# Maturing a Nanobody Against a Ferredoxin Domain, One Change at a Time

On one face of the (2Fe-2S) ferredoxin domain-containing protein from Variovorax, a lone phenylalanine sits on a helix among small alanines, with acidic and basic residues close by. Ferredoxins of this type carry electrons by means of an iron-sulfur cluster. The binder was a nanobody of 124 residues, numbered sequentially along the chain shown.

Every structure and every binding outcome here was computed by a prediction model; nothing was measured in an assay.

Target sequence: MSHSPPLVEIKLSGVVLVCGDCEERSDGPTKLKAKQVRKELKRDLVHVPGRLRVVQSTCLGLCPKKAMALVAVAGGHAPVAAEVCRDDDVADFAKALSRSIR

Starting nanobody sequence: QVQLVESGGGSVQAGGSLRLSCAASGSTISSNDMAWFRQAPGKGREGVAVIAASGKVFDAVKGRFTISQDNAKNTLYLQMNSLKPEDTAMYYCAAATFTGGGRFYGHEDGYNYWGQGTQVTVSS

A model of the two together, with the target as the first chain:
Amino acid sequence: MSHSPPLVEIKLSGVVLVCGDCEERSDGPTKLKAKQVRKELKRDLVHVPGRLRVVQSTCLGLCPKKAMALVAVAGGHAPVAAEVCRDDDVADFAKALSRSIR
Amino acid sequence: QVQLVESGGGSVQAGGSLRLSCAASGSTISSNDMAWFRQAPGKGREGVAVIAASGKVFDAVKGRFTISQDNAKNTLYLQMNSLKPEDTAMYYCAAATFTGGGRFYGHEDGYNYWGQGTQVTVSS
């Protein structure tokens, strides 16, 4: 065994984490569900170079009132976060992320 | 409108410390999402530290940088410790005044007022 670690190389540019716990809070988002947000993000980010995996997460530590937390982490880029209230906010997040990750 | 003026930049050796200040006028800083960004040559602006109007703080530089504000002076601060050559950049103060909708932290599109910047140069 010269070099067989548990690590494998993957072809991911980054991940977008969508808080699944936010919709369970009594003071959470009123207009957004994590499944719908993930579906919209996958559609909006389809043209981003490389691979961005959009996944549901547990609590991200933001706990925004009337909003859902999003976090994006990509190699070579500082992490970003958003608190989104409606579909337009999700679209704006996707546009900004697309400009940043080229 | 909101005006932001940074100061406190300069040259320092690795391991040193600097404190940046951002004097704000035209709005109360505690009513805004405030942030420090930096931009190295040939790179985009990246968020360094954020303090939201709610009081939430987000740090991006591994606990070496501390954002704070003095509401009486309407001034935002960035305490930078254990400086490294890779911290060399133009540092910007930024603010967001909300008209509704979501918030976008750590990304330049989330902020609509910017200072002119102050240069920080860290030599090895």

The phenylalanine is target Phe93. Beside it the helix carries Ala96 and Arg99, and a neighboring strand supplies Val80, Ala81 and Glu83. In the starting model, the nanobody reached this surface mainly through CDR3, its third binding loop. Binder Phe104 lay against target Val80, Phe93 and Ala96. Binder His107 covered Val80 and Ala96 and hydrogen-bonded to Ser100 and the backbone of Ala96. Binder Asp109 paired with target Arg99, while Arg103 and Tyr105 lined up with the strand. From CDR2, the second loop, Lys56 and Phe58 touched target Leu62.

Each mutant below was built on the best design so far and compared with it.

## 1. F104L

The F104L mutant, set against the starting design, was predicted to be a stronger binder of the target. This CDR3 change swapped an aromatic ring for a smaller, still greasy side chain. Phe104 had rested on target Val80, Phe93 and Ala96; Leu104 kept the first two and let go of Ala96. Binder Lys56 also lost its salt bridge with target Glu83. The contact list therefore doesn't explain the gain, though a smaller nonpolar group may simply suit this spot better. Leu104 was carried forward.

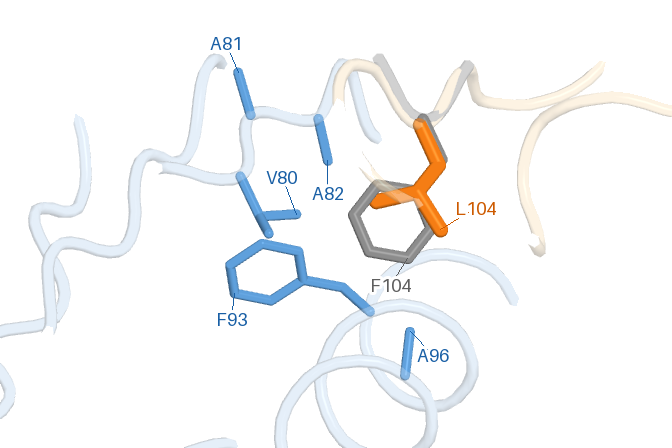
F104L on the binder, with the old side chain in gray, the new one in orange and target residues Val80, Ala81, Ala82, Phe93 and Ala96 in blue. In every panel, a dashed line is a polar contact in that particular model; a bond that most other predictions lack is treated as absent in the text.

## 2. G101R

For the G101R mutant, we'd have expected binding to be about on par with that of the best design so far. Gly101, near the start of CDR3, had made only slight contact with target Cys85 and Asp89. Arg101 formed modelled salt bridges with target Asp89 and Asp92, but it also brought its positive charge close to target Arg86. Attraction and repulsion may roughly have cancelled. The change was not kept, and Gly101 stayed.

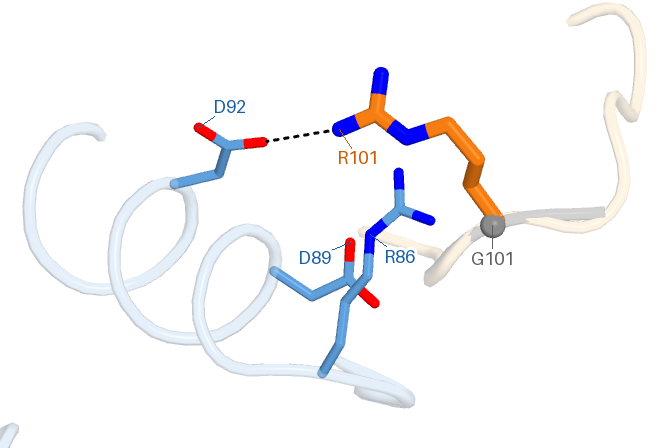
G101R on the binder, shown with target residues Arg86, Asp89 and Asp92.

## 3. H107L

The computed outcome of H107L was a gain in binding to the target. In CDR3, His107 had packed against target Val80 and Ala96 and hydrogen-bonded to Ser100 and to the backbone of Ala96. Leu107 gave up both hydrogen bonds but covered Val80, Phe93 and Ala96. Nearby, binder Asp109 gained contact with Ala96, while Leu104 withdrew from Val80. A nonpolar side chain probably matches this greasy patch better than a polar one. Leu107 joined Leu104 in the best design so far.

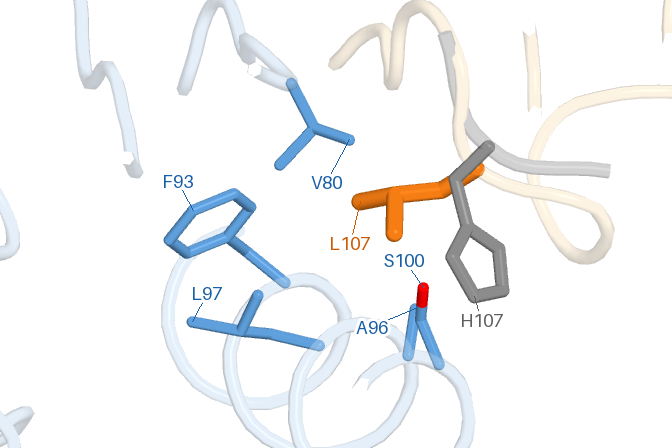
H107L on the binder, shown with target residues Val80, Phe93, Ala96, Leu97 and Ser100.

## 4. G106P

The way I see it, G106P was a large predicted loss for binding. Gly106 sits in CDR3 between Tyr105 and Leu107, and it had only grazed target Val80. With proline there, the model gave no placement firm enough to read contacts from, so the contacts cannot explain the drop. Proline is much more rigid than glycine, and the loop may need that flexibility. Gly106 stayed.

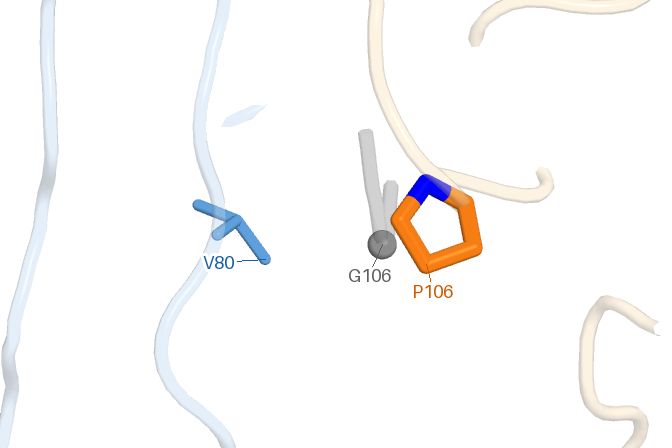
G106P on the binder, shown with target residue Val80.

## 5. L107I

The L107I mutant, set against the best design so far, was predicted to be a weaker binder of the target. Leucine and isoleucine are equally large and both nonpolar, and here they touched the same target residues: Val80, Phe93 and Ala96. The contacts thus offer no explanation. What differs is shape, since isoleucine branches closer to the backbone, and that may fit the patch less well. Leu107 was retained.

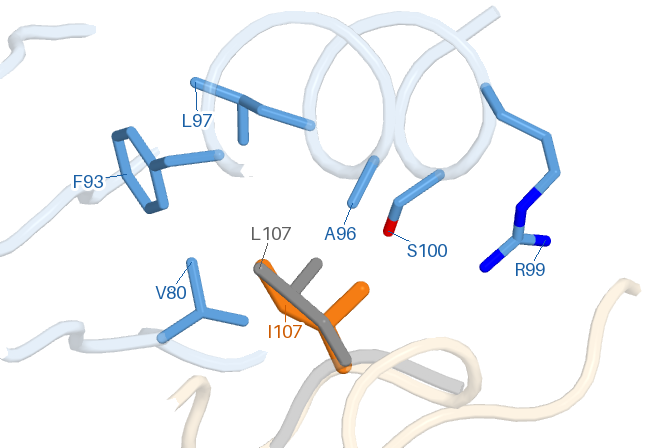
L107I on the binder, shown with target residues Val80, Phe93, Ala96, Leu97, Arg99 and Ser100.

## 6. G101W

For the G101W mutant, we'd have expected binding to be far weaker than that of the best design so far. This change returned to the glycine where arginine had been tried. Trp101 packed against target Cys85, a fuller contact than Gly101 had made, but binder Lys56 lost its packing on target Leu62. Tryptophan is bulky and, unlike arginine, has no charge to offer the nearby aspartates, which may be why it fared worse here. Gly101 stayed once more.

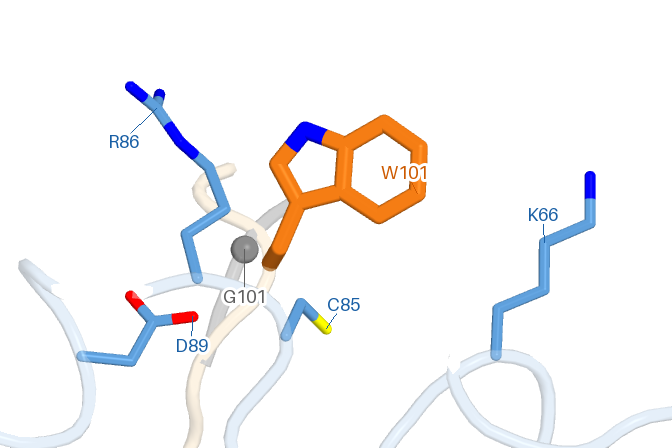
G101W on the binder, shown with target residues Lys66, Cys85, Arg86 and Asp89.

## 7. R103N

The computed outcome of R103N was a large loss of binding to the target. Arg103, in CDR3, had formed a backbone-to-backbone hydrogen bond with target Glu83. Asn103 preserved that bond and even added another hydrogen bond to Glu83. Judged by contacts alone, the mutant should have held up. What it lacked was arginine's positive charge, which may matter beside an acidic residue. Arg103 remained.

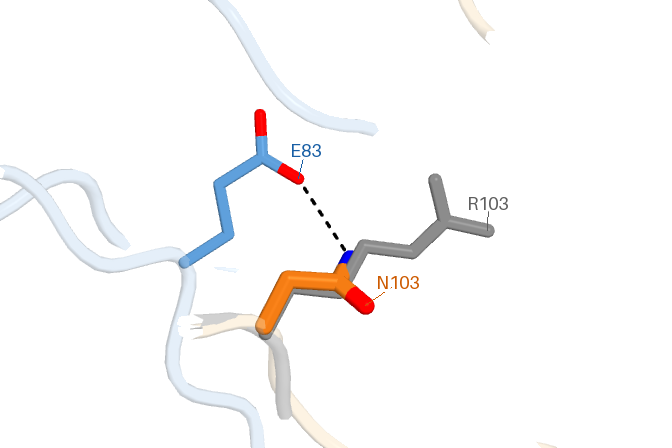
R103N on the binder, shown with target residue Glu83.

## 8. L104Y

The way I see it, L104Y was a predicted loss for binding. Leu104 had been resting on target Phe93. Tyr104 kept that contact, added Ala82, and placed a side-chain hydrogen bond on the backbone of Asp89. Meanwhile, binder Lys56 lost its hydrogen bond to the backbone of target Leu62. As with the original phenylalanine, a large aromatic ring seemed to serve less well here than leucine, perhaps because of its size. Leu104 stayed.

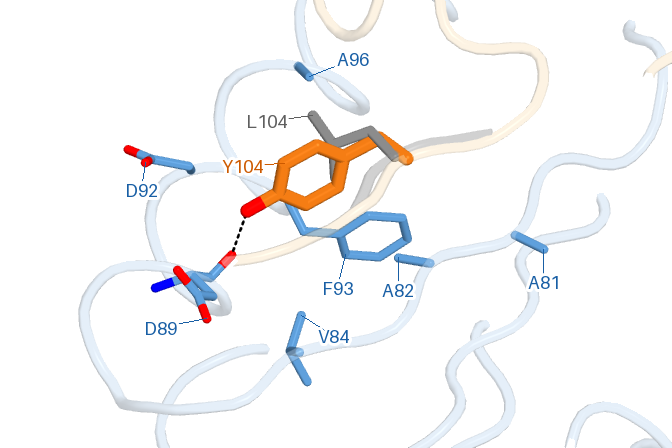
L104Y on the binder, shown with target residues Ala81, Ala82, Val84, Asp89, Asp92, Phe93 and Ala96.

## 9. K56Y

The K56Y mutant, set against the best design so far, was predicted to be a far weaker binder of the target. Lys56, in CDR2, had packed on target Leu62 and hydrogen-bonded to its backbone through the side chain. For Tyr56 the model offered no trustworthy placement, so there are no new contacts to weigh. Tyrosine lacks lysine's long, flexible, charged chain, and that may be what was missed. Lys56 was kept.

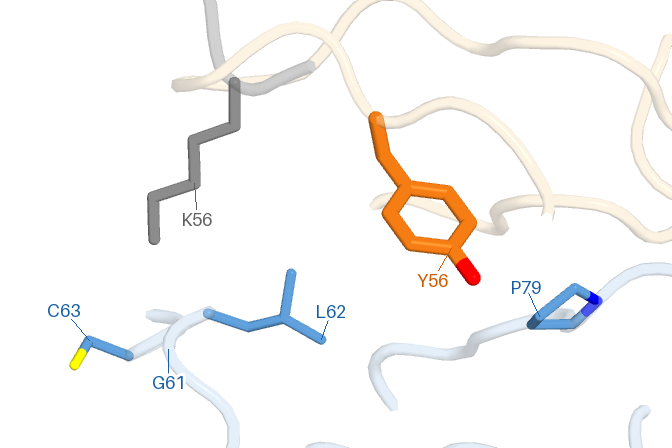
K56Y on the binder, with the variant laid onto the earlier design's pose, shown with target residues Gly61, Leu62, Cys63 and Pro79.

## 10. D109E

For the D109E mutant, we'd have expected binding to be stronger than that of the best design so far. Asp109, toward the far end of CDR3, had packed on target Ala96 and formed a salt bridge with Arg99. Glu109 did both as well, and its neighbor, binder Glu108, now packed against Arg99 too. Glutamate carries the same charge on a slightly longer chain, and that extra reach may suit this basic corner. Glu109 was carried forward with Leu104 and Leu107.

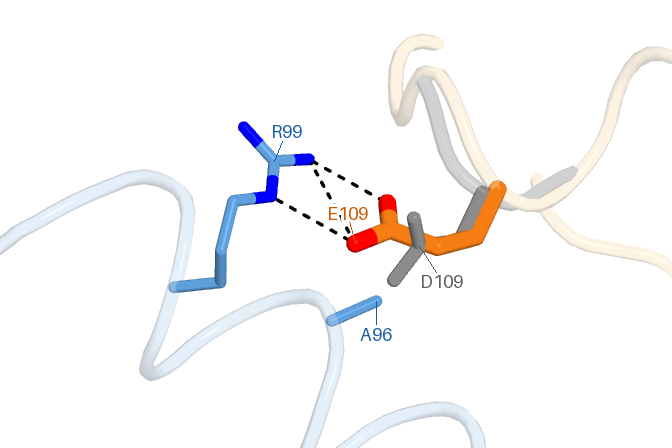
D109E on the binder, shown with target residues Ala96 and Arg99.

## 11. F58L

The computed outcome of F58L was no real change in binding to the target. Phe58, in CDR2, had packed on target Leu62 and Ala81, whereas Leu58 made only faint contact with either. The thinner contact came at no clear predicted cost, which suggests that the aromatic ring was not essential here. With nothing gained, Phe58 stayed.

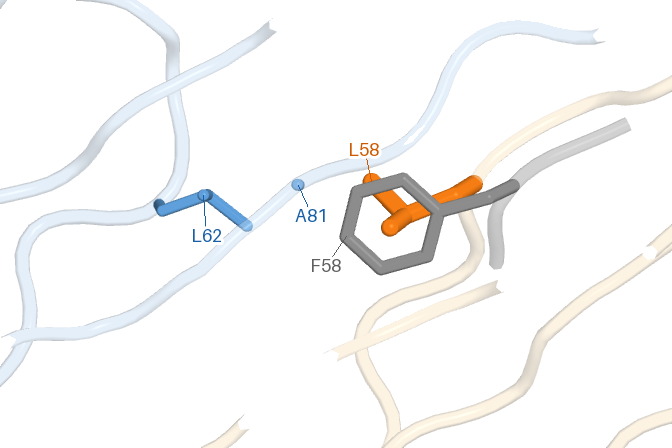
F58L on the binder, shown with target residues Leu62 and Ala81.

## 12. R103Y

The way I see it, R103Y was a large predicted loss for binding. In the best design so far, Arg103 packed on target Glu83 as well as sharing the backbone-to-backbone hydrogen bond. The model could not place Tyr103 with confidence, so its contacts are unknown. Like asparagine before it, tyrosine removed the positive charge facing Glu83, a plausible reason for the drop. Arg103 remained.

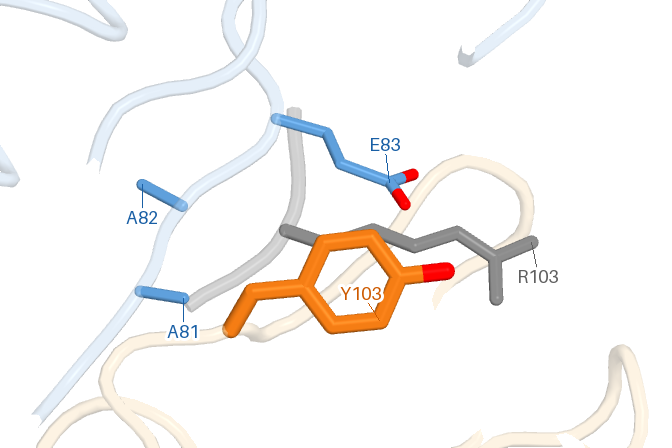
R103Y on the binder, with the variant laid onto the earlier design's pose, shown with target residues Ala81, Ala82 and Glu83.

## 13. L104Y

The L104Y mutant, now tried alongside Glu109 and set against the best design so far, was predicted to be a far weaker binder of the target. Tyr104 again touched target Ala82 and Phe93 and hydrogen-bonded through its side chain to the backbone of Asp89. This time binder Glu108 lost its packing on target Arg99. The extra contacts at position 104 did not make up the difference, which again fits the idea that a large ring is unwelcome there. Leu104 stayed.

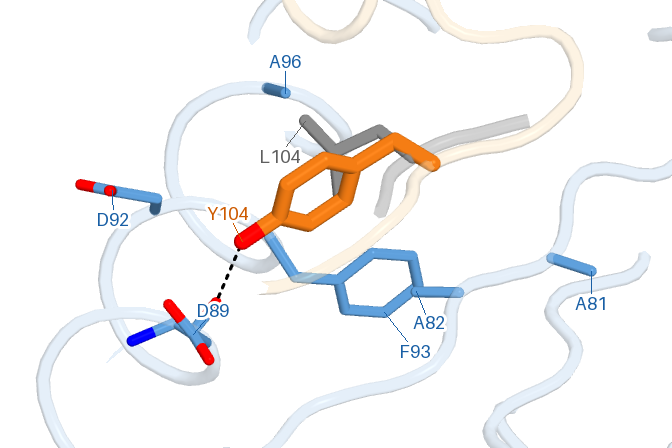
L104Y on the binder carrying Glu109, shown with target residues Ala81, Ala82, Asp89, Asp92, Phe93 and Ala96.

## 14. Y105R

For the Y105R mutant, we'd have expected binding to be far weaker than that of the best design so far. Tyr105 had been a busy CDR3 residue: it shared a backbone-to-backbone hydrogen bond with target Ala81, packed on Ala81 and Glu83, and hydrogen-bonded to Glu83. Arg105 had no reliable modelled position. Its positive charge might have seemed a match for Glu83, so charge alone was evidently not enough; the lost aromatic ring may have mattered more. Tyr105 was kept.

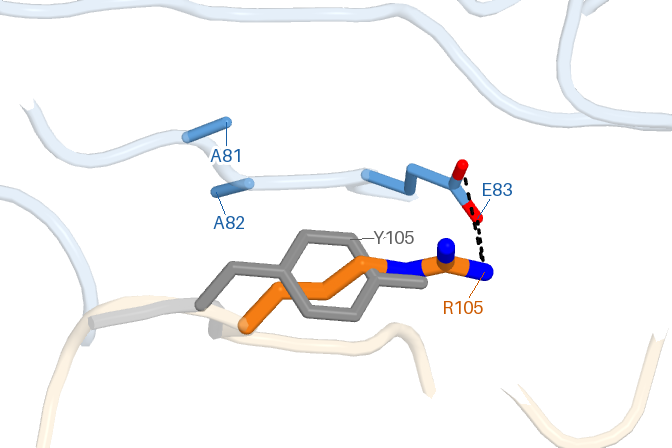
Y105R on the binder, shown with target residues Ala81, Ala82 and Glu83.

## 15. G106E

The computed outcome of G106E was a large loss of binding to the target. Gly106 still made only a light touch on target Val80. Glu106, like Pro106 earlier, left the model without a dependable pose, so again no contacts account for the result. Both replacements were bulkier than glycine, and there may be little room for a side chain here. Gly106 stayed.

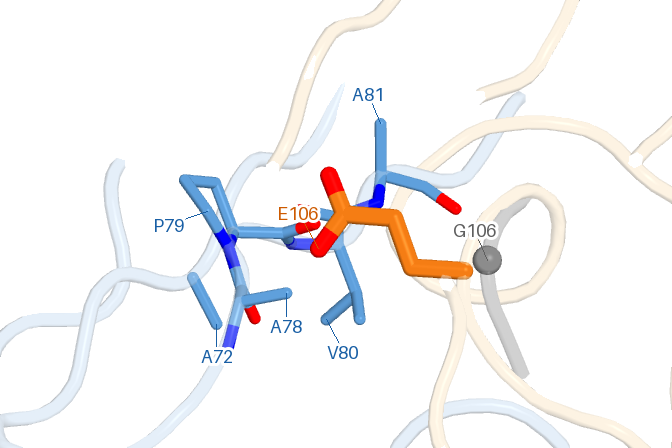
G106E on the binder, with the variant laid onto the earlier design's pose, shown with target residues Ala72, Ala78, Pro79, Val80 and Ala81.

## 16. R103W

The way I see it, R103W was a large predicted loss for binding. Arg103 had packed on target Glu83 and bonded to it backbone to backbone. Trp103 could not be positioned with any certainty. It was the third uncharged replacement to fall well short at this position, in keeping with a need for positive charge beside Glu83. Arg103 remained.

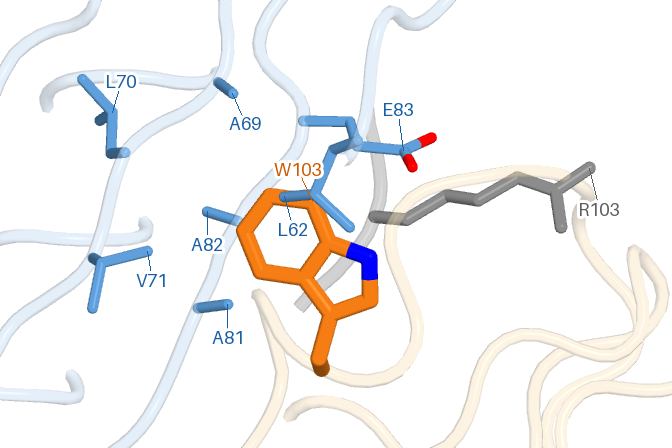
R103W on the binder, with the variant laid onto the earlier design's pose, shown with target residues Leu62, Ala69, Leu70, Val71, Ala81, Ala82 and Glu83.

## The overall best design

The best design overall was the D109E mutant, which carried F104L/H107L/D109E relative to the start. It was predicted to bind far more strongly than the starting nanobody.

Final nanobody sequence: QVQLVESGGGSVQAGGSLRLSCAASGSTISSNDMAWFRQAPGKGREGVAVIAASGKVFDAVKGRFTISQDNAKNTLYLQMNSLKPEDTAMYYCAAATFTGGGRLYGLEEGYNYWGQGTQVTVSS

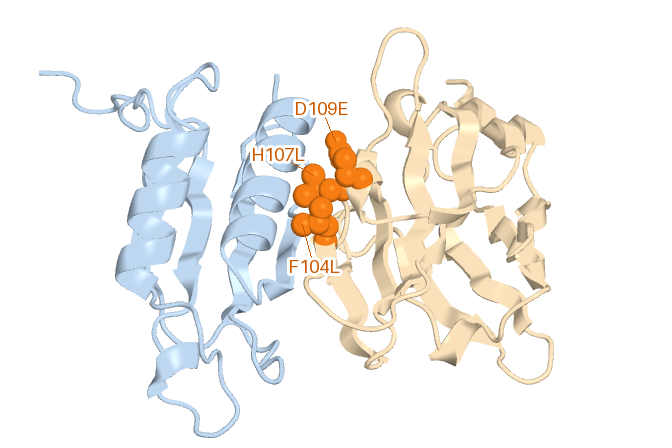
The whole final complex, with the target in pale blue, the binder in pale orange and the side chains that differ from the start as orange spheres.

## What this target wants from a binder

The predictions favor a CDR3 that lays compact, greasy side chains over target Val80, Phe93 and Ala96. At binder position 107, leucine was preferred to both histidine and isoleucine, so being nonpolar was not the whole story. At 104, leucine was preferred to phenylalanine and tyrosine, making large rings the thing to avoid.

Around that patch, charge seems to count. Binder position 109 favored glutamate over aspartate opposite target Arg99, with Glu108 helping in the final model. Position 103 favored arginine beside target Glu83, and asparagine, tyrosine and tryptophan all fell far behind. Tyr105 is best left alone on present evidence, though only arginine was tried in its place.

The glycines deserve care. Position 106 tolerated neither proline nor glutamate. Position 101 accepted arginine without benefit but not tryptophan. In CDR2, the predictions favor keeping Lys56 near target Leu62, with tyrosine the only alternative tested, while position 58 took phenylalanine or leucine about equally well.

The broader lesson is that counting contacts can mislead: several mutants kept or added them and were still predicted to bind less well.